Side-chain recognition between a nanobody and a bacterial AMP-binding enzyme C-terminal domain

The target is a bacterial AMP-binding enzyme C-terminal domain-containing protein.

Target sequence: MIKAGGIWVSPVEVEATLMLHPAVLECGVVGAPDDDGLIKPKAYVVFKEGVTVNEELMTDVKLFVKKTIAPYKFPRWIEQIDELPKTATGKIQRYKLRQIAEAKK

Starting nanobody, numbered sequentially along the chain: EVQLVESGGGLVQPGGSLRLSCAASGFTFSQYIMSWVRQAPGKGLEWIGRIFYGGFLNYNPSLKSLVTISRDNSKNTLYLQMNSLRAEDTATYYCATENYGLGGPTYGYWGQGTTVTVSS

Computed backbone of the complex, before any changes:
Amino acid sequence: MIKAGGIWVSPVEVEATLMLHPAVLECGVVGAPDDDGLIKPKAYVVFKEGVTVNEELMTDVKLFVKKTIAPYKFPRWIEQIDELPKTATGKIQRYKLRQIAEAKK
Amino acid sequence: EVQLVESGGGLVQPGGSLRLSCAASGFTFSQYIMSWVRQAPGKGLEWIGRIFYGGFLNYNPSLKSLVTISRDNSKNTLYLQMNSLRAEDTATYYCATENYGLGGPTYGYWGQGTTVTVSS
Repeated sequence: MIKAGGIWVSPVEVEATLMLHPAVLECGVVGAPDDDGLIKPKAYVVFKEGVTVNEELMTDVKLFVKKTIAPYKFPRWIEQIDELPKTATGKIQRYKLRQIAEAKK
Repeated sequence: EVQLVESGGGLVQPGGSLRLSCAASGFTFSQYIMSWVRQAPGKGLEWIGRIFYGGFLNYNPSLKSLVTISRDNSKNTLYLQMNSLRAEDTATYYCATENYGLGGPTYGYWGQGTTVTVSS
């Protein structure tokens, strides 16, 4: 669970919404601080093979999520990533995604 | 108030090409996922493809090589380009708004349809 603006946001719910978009192969959602230090959802998206990733696609994905999910659950950031960090059994390592998000200061 | 009006249908010979248009009014076109759907005589509805808000495309795999969907949000118009037409492509072609989501596709507004007949 991510606490955003005093409200709990389920990473799994945001991930499931993103997975509805036909271009999305997989994704991982973590909490990340904004410029004011408030924790907001940040999504890392892996796109399917053969998909051209550009500004147009990112806009389509953002609009799709915005129209599908409650506004307070909308990820503040949606970024492309080549692959998600995973355990040997294939489970997404969200703590590594949080480290990537926080390394940006 | 809401209208979707298809045009460009007609008689075409096998191997020919045809471009259909769908003119939209009465709603904010750019904020809707749009679909083309067809119905051959005596058959059920067959989904052709959908186009997302800014142009991302998702086609029926069996039709992908024959069709191209596009939209012009500045003209509130959806297009279907069809090539290498066959007799089995004879159908009424509809445009519709689509509520793509968890429960599968649902359709909101529909056009009246335009008829394409492929015959020698």

All structures and binding effects here are model predictions, and experiments might show something different.

1. The mutation F56N puts a small amide in place of a CDR2 phenylalanine that rests against target H21, P22, A23 and L57 and makes a backbone hydrogen bond to target D60. The design is predicted to bind far more weakly than the starting nanobody, which remains the running best. No reliable placement emerges for the variant, probably because asparagine is too small and polar to cover this largely nonpolar patch.

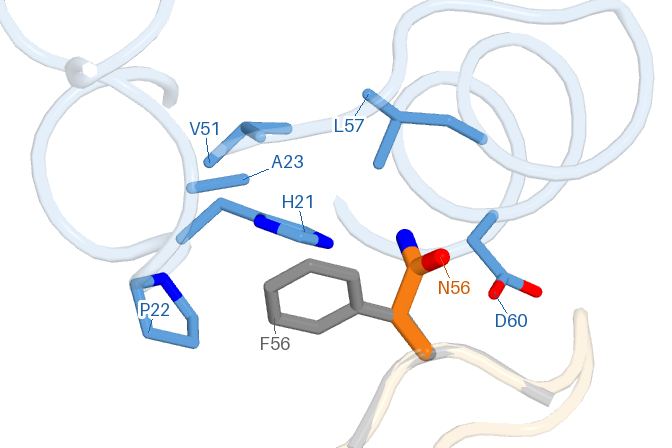
F56N laid onto the earlier design's pose, with the old side chain in gray, the new one in orange and target H21, P22, A23, V51, L57 and D60 in blue. The close-ups each come from a single predicted structure, whose polar contacts are dashed; some don't hold up in repeat predictions, and the text doesn't count them.

2. In CDR3, L102W enlarges a leucine that touches target L20. The predicted effect is about neutral, and leucine stays. Tryptophan reaches target A16 and T17 as well as L20, and binder Y53 gains a backbone hydrogen bond to target D60, so additional contacts alone do not ensure a better design.

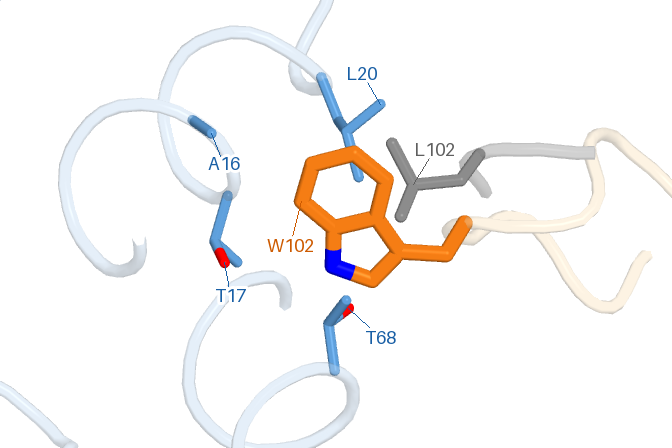
L102W beside target A16, T17, L20 and T68.

3. G101T adds a branched side chain at a CDR3 glycine that only grazes target L20. This design comes out ahead in the prediction and becomes the running best. Threonine merely brushes target L20 and T68, but its neighbors shift. Binder Y100 loses a hydrogen bond to the target L20 backbone and meets T68, while binder L102 leaves L20 for target E13 and A16. The benefit may therefore come from reshaping or stiffening the loop.

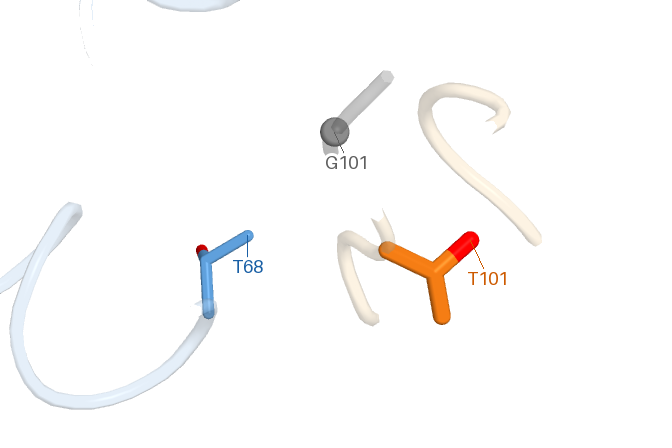
G101T near target T68, with the old binder laid onto the new pose.

4. L102G removes the CDR3 side chain that now lies along the target helix at E13, A16 and T17. The design scores about level with the running best and is not carried forward. Glycine makes no lasting target contact, and binder F56 exchanges packing with target P22 and A23 for D60. The leucine's contacts seem to provide little net stabilization.

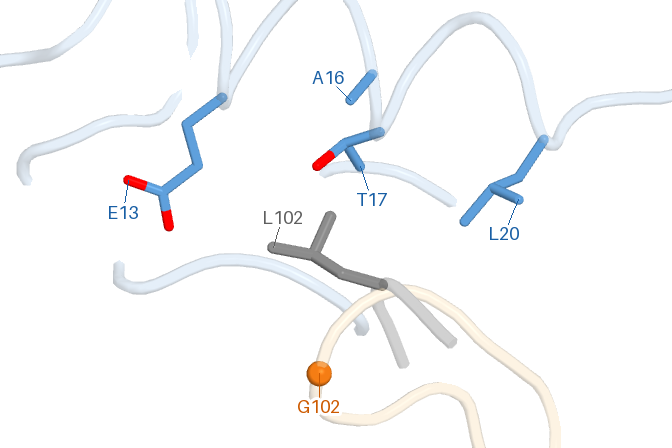
L102G with target E13, A16, T17 and L20.

5. F52V shrinks a CDR2 phenylalanine that sits against target H21, P22 and F64. The mutation is predicted to destabilize the complex greatly, and F52 is retained. The variant's binding geometry is uncertain, but valine is plausibly too short to bridge the target's H21–P22 loop and the helix bearing F64.

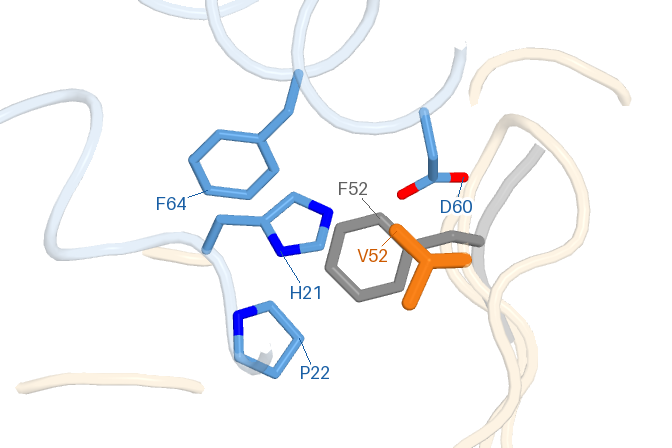
F52V among target H21, P22, D60 and F64.

6. F56S substitutes a small hydroxyl-bearing side chain for the CDR2 ring covering target H21, P22 and A23. The design scores far below the running best and is dropped. As with asparagine, the nanobody cannot be placed with confidence. Both results suggest that this target loop needs a broad nonpolar partner.

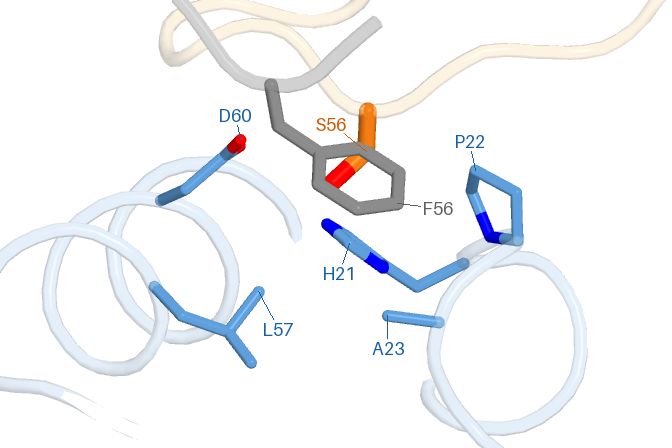
F56S with target H21, P22, A23, L57 and D60.

7. F52R brings a long, positively charged side chain to the CDR2 position that meets target H21, P22 and F64. The predicted effect is strongly negative, leaving the running best unchanged. No dependable bound arrangement is found. Length apparently cannot substitute for the ring, and partly burying a charge here may carry a further cost.

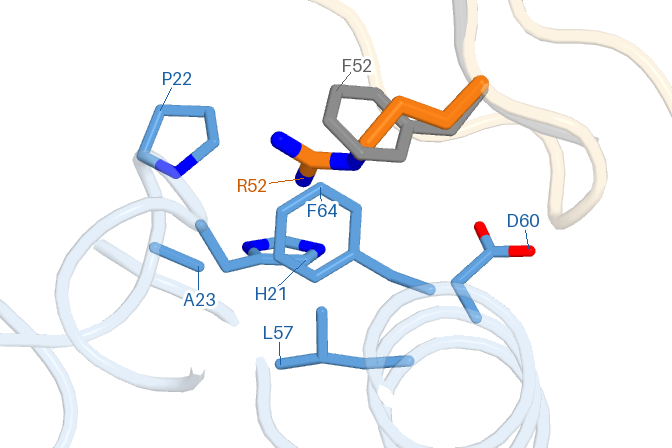
F52R laid onto the earlier design's pose, beside target H21, P22, A23, L57, D60 and F64.

8. Y53W enlarges the CDR2 tyrosine that leans on the target helix at L63, F64 and K67. This design is predicted to bind much more weakly than the running best, so tyrosine stays. Its contacts cannot be assigned reliably, although one possible explanation is that the fused rings of tryptophan fit the helix surface poorly.

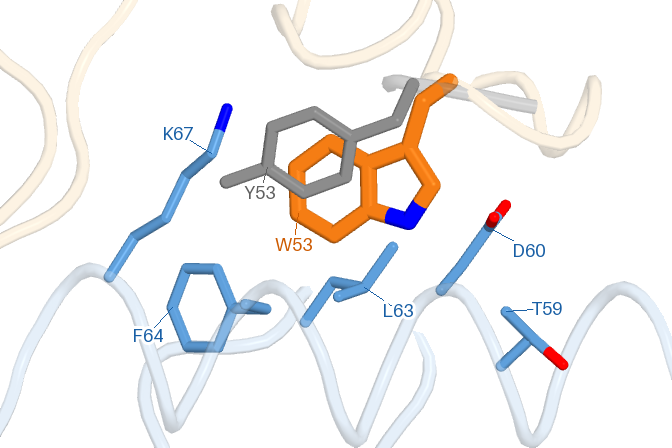
Y53W alongside target T59, D60, L63, F64 and K67.

9. Y53H gives the same binder position, next to target L63, F64 and K67, a smaller and more polar ring. It comes out far behind in the prediction and is set aside. Again the bound orientation is unresolved. With both a larger and a smaller ring disfavored, the site appears to select for tyrosine's particular shape and chemistry.

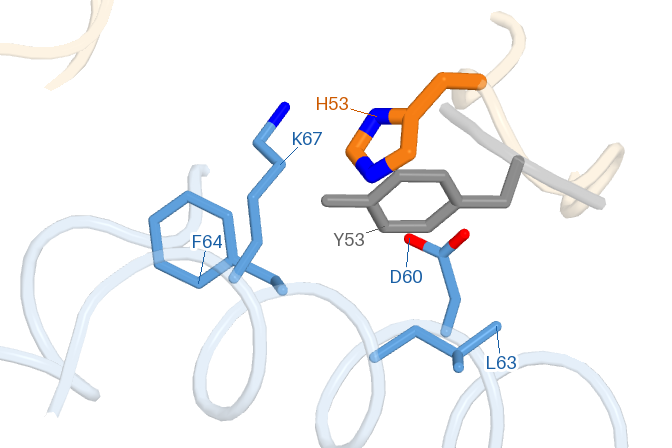
Y53H with target D60, L63, F64 and K67.

10. N58D converts a CDR2 amide touching target P22 into a carboxylate of similar size. The design is predicted to bind more tightly, and D58 joins T101 in the running best. Aspartate touches the same proline, so the contacts do not explain the gain. A longer-range electrostatic effect is possible, but no salt bridge is identified.

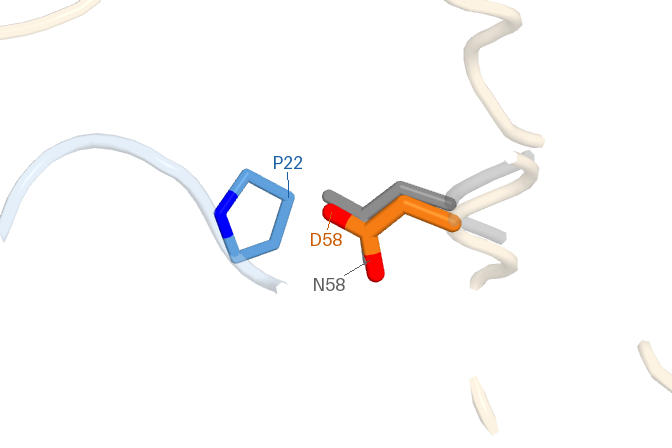
N58D next to target P22.

11. T101N exchanges one small polar CDR3 residue for another where the binder skims target L20 and T68. Predicted binding is essentially unchanged, and threonine is kept. Asparagine makes the same faint contacts, while binder L102 loses touch with target A16. Threonine's branching thus seems unnecessary, and the earlier gain may reflect the replacement of a flexible glycine.

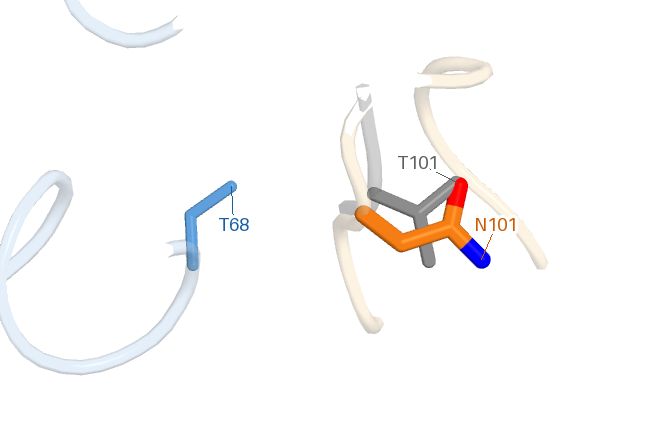
T101N near target T68.

12. L102I moves the branch point of the CDR3 side chain that contacts target E13, A16 and T17. The design scores below the running best and is not adopted. Isoleucine makes only glancing contact with target E13 and L20. Lost packing is an incomplete explanation, because glycine is tolerated here in an earlier background. Branching close to the backbone may instead disturb the loop's conformation.

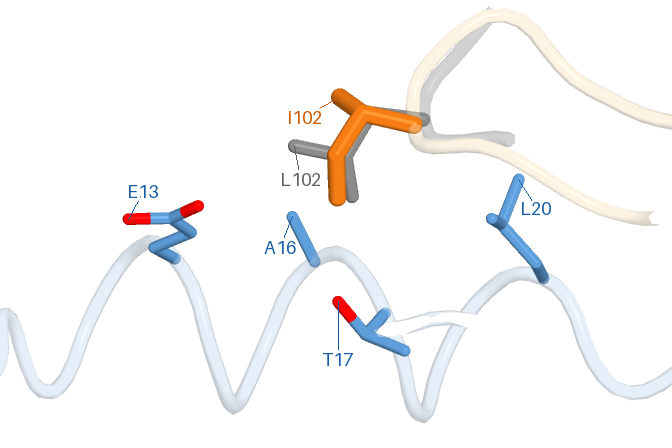
L102I beside target E13, A16, T17 and L20.

13. G54M adds a long, flexible side chain to a CDR2 glycine whose backbone forms a hydrogen bond with target D60. The mutation is predicted to stabilize the complex and enters the running best alongside D58 and T101. Methionine preserves that bond and lies against target E56, T59 and D60. It probably helps by covering helix surface that glycine leaves open, since even charged and polar residues offer carbon atoms for packing.

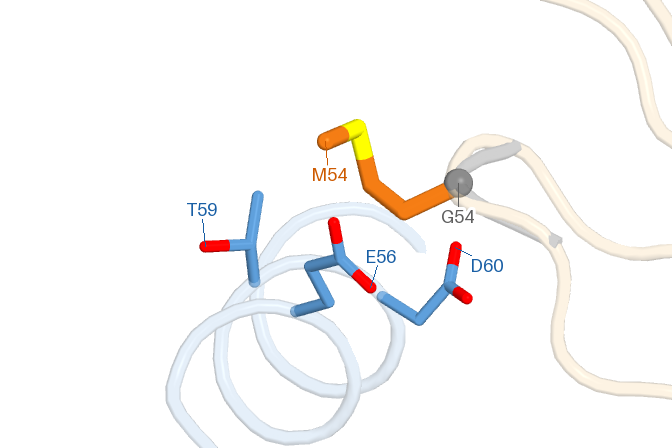
G54M with target E56, T59 and D60.

14. Y100L replaces a CDR3 ring in contact with target F64 by an aliphatic side chain. The design comes out roughly even in the prediction, so Y100 remains. Leucine also meets F64, while binder L102 trades target T17 for L20. Nonpolar contact appears sufficient at position 100, with no evident need for the ring or its hydroxyl.

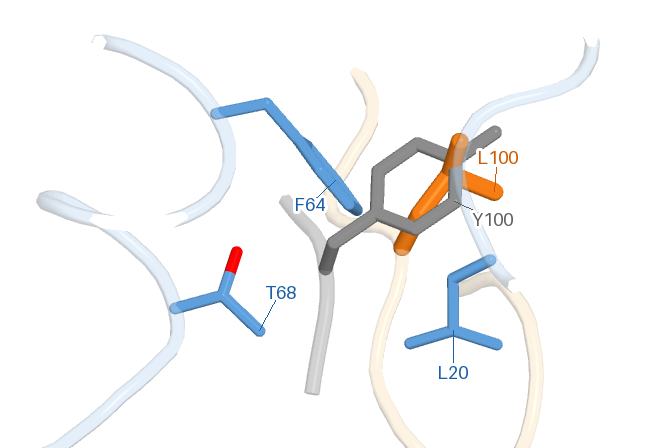
Y100L among target L20, F64 and T68.

15. Y53H is now made in the background containing M54 and D58, where the tyrosine contacts target L63 and F64 and has a backbone hydrogen bond to D60. The predicted effect is large and negative, and tyrosine is retained. Histidine keeps all these interactions, although binder F56 loses target V51. The contacts hardly account for so large a penalty, but a smaller, more polar ring may cover L63 and F64 less effectively.

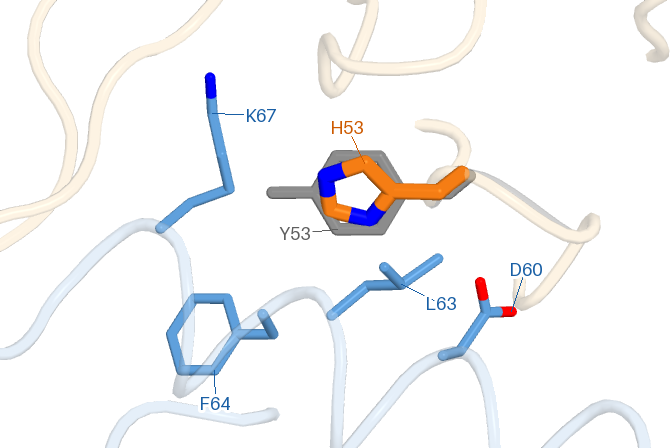
Y53H beside target D60, L63, F64 and K67.

16. F52Y adds a hydroxyl to the CDR2 ring lodged among target H21, P22, D60 and F64. The design is predicted to bind more weakly, and the running best stands. Tyrosine keeps H21, P22 and F64 but loses D60, and binder F56 no longer reaches target V51. The site may lack room or a suitable partner for the hydroxyl.

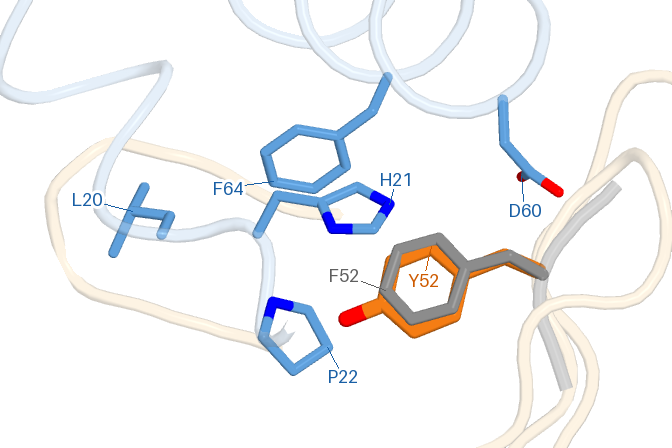
F52Y with target L20, H21, P22, D60 and F64.

17. F52W installs a bulkier indole in place of that phenylalanine, whose target partners are H21, P22, D60 and F64. The design scores far below the running best and is not kept. Tryptophan retains all but D60, which binder Y53 now rests against. Binder I33 loses target F64, and binder L102 shifts from target T17 to L20. These scattered changes suggest that the extra bulk unsettles the surrounding interface.

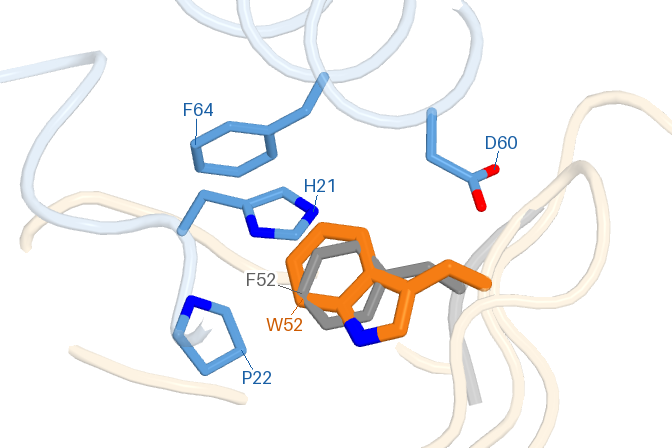
F52W among target H21, P22, D60 and F64.

The best overall is design 13, which combines G54M, N58D and G101T. It is predicted to bind far more tightly than the starting nanobody, and its interface is modelled with moderate confidence.

Final sequence: EVQLVESGGGLVQPGGSLRLSCAASGFTFSQYIMSWVRQAPGKGLEWIGRIFYMGFLDYNPSLKSLVTISRDNSKNTLYLQMNSLRAEDTATYYCATENYTLGGPTYGYWGQGTTVTVSS

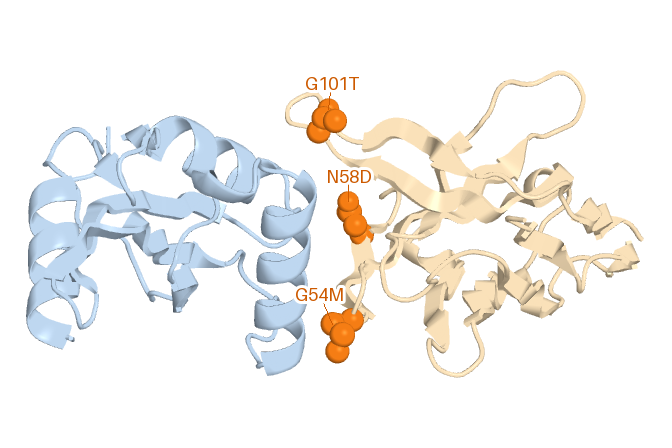
The whole final complex, with the target in pale blue, the binder in pale orange and the side chains introduced by G54M, N58D and G101T as orange spheres.

Against this target, the predictions favor a binder whose CDR2 spans the H21–A23 loop and the helix carrying D60, L63 and F64. Three binder aromatics appear to carry the interface: phenylalanine at 52 between loop and helix, tyrosine at 53 over target L63 and F64, and phenylalanine at 56 over the loop and target V51 and L57. The backbone of binder residues 53 to 56 forms hydrogen bonds with target D60. Methionine is favored over glycine at 54, where it extends the packing along the helix, and aspartate over asparagine at 58, for reasons the contacts leave open.

The predictions allow more freedom in CDR3. They favor a small polar residue such as threonine or asparagine at 101 and accept tyrosine or leucine at 100. Position 102 tolerates leucine, glycine or tryptophan, though isoleucine is disfavored. The changes they most discourage lie in the CDR2 aromatic core: small polar residues at 56, histidine or tryptophan at 53, and shorter, positively charged or bulkier side chains at 52, where even an added hydroxyl is predicted to weaken binding.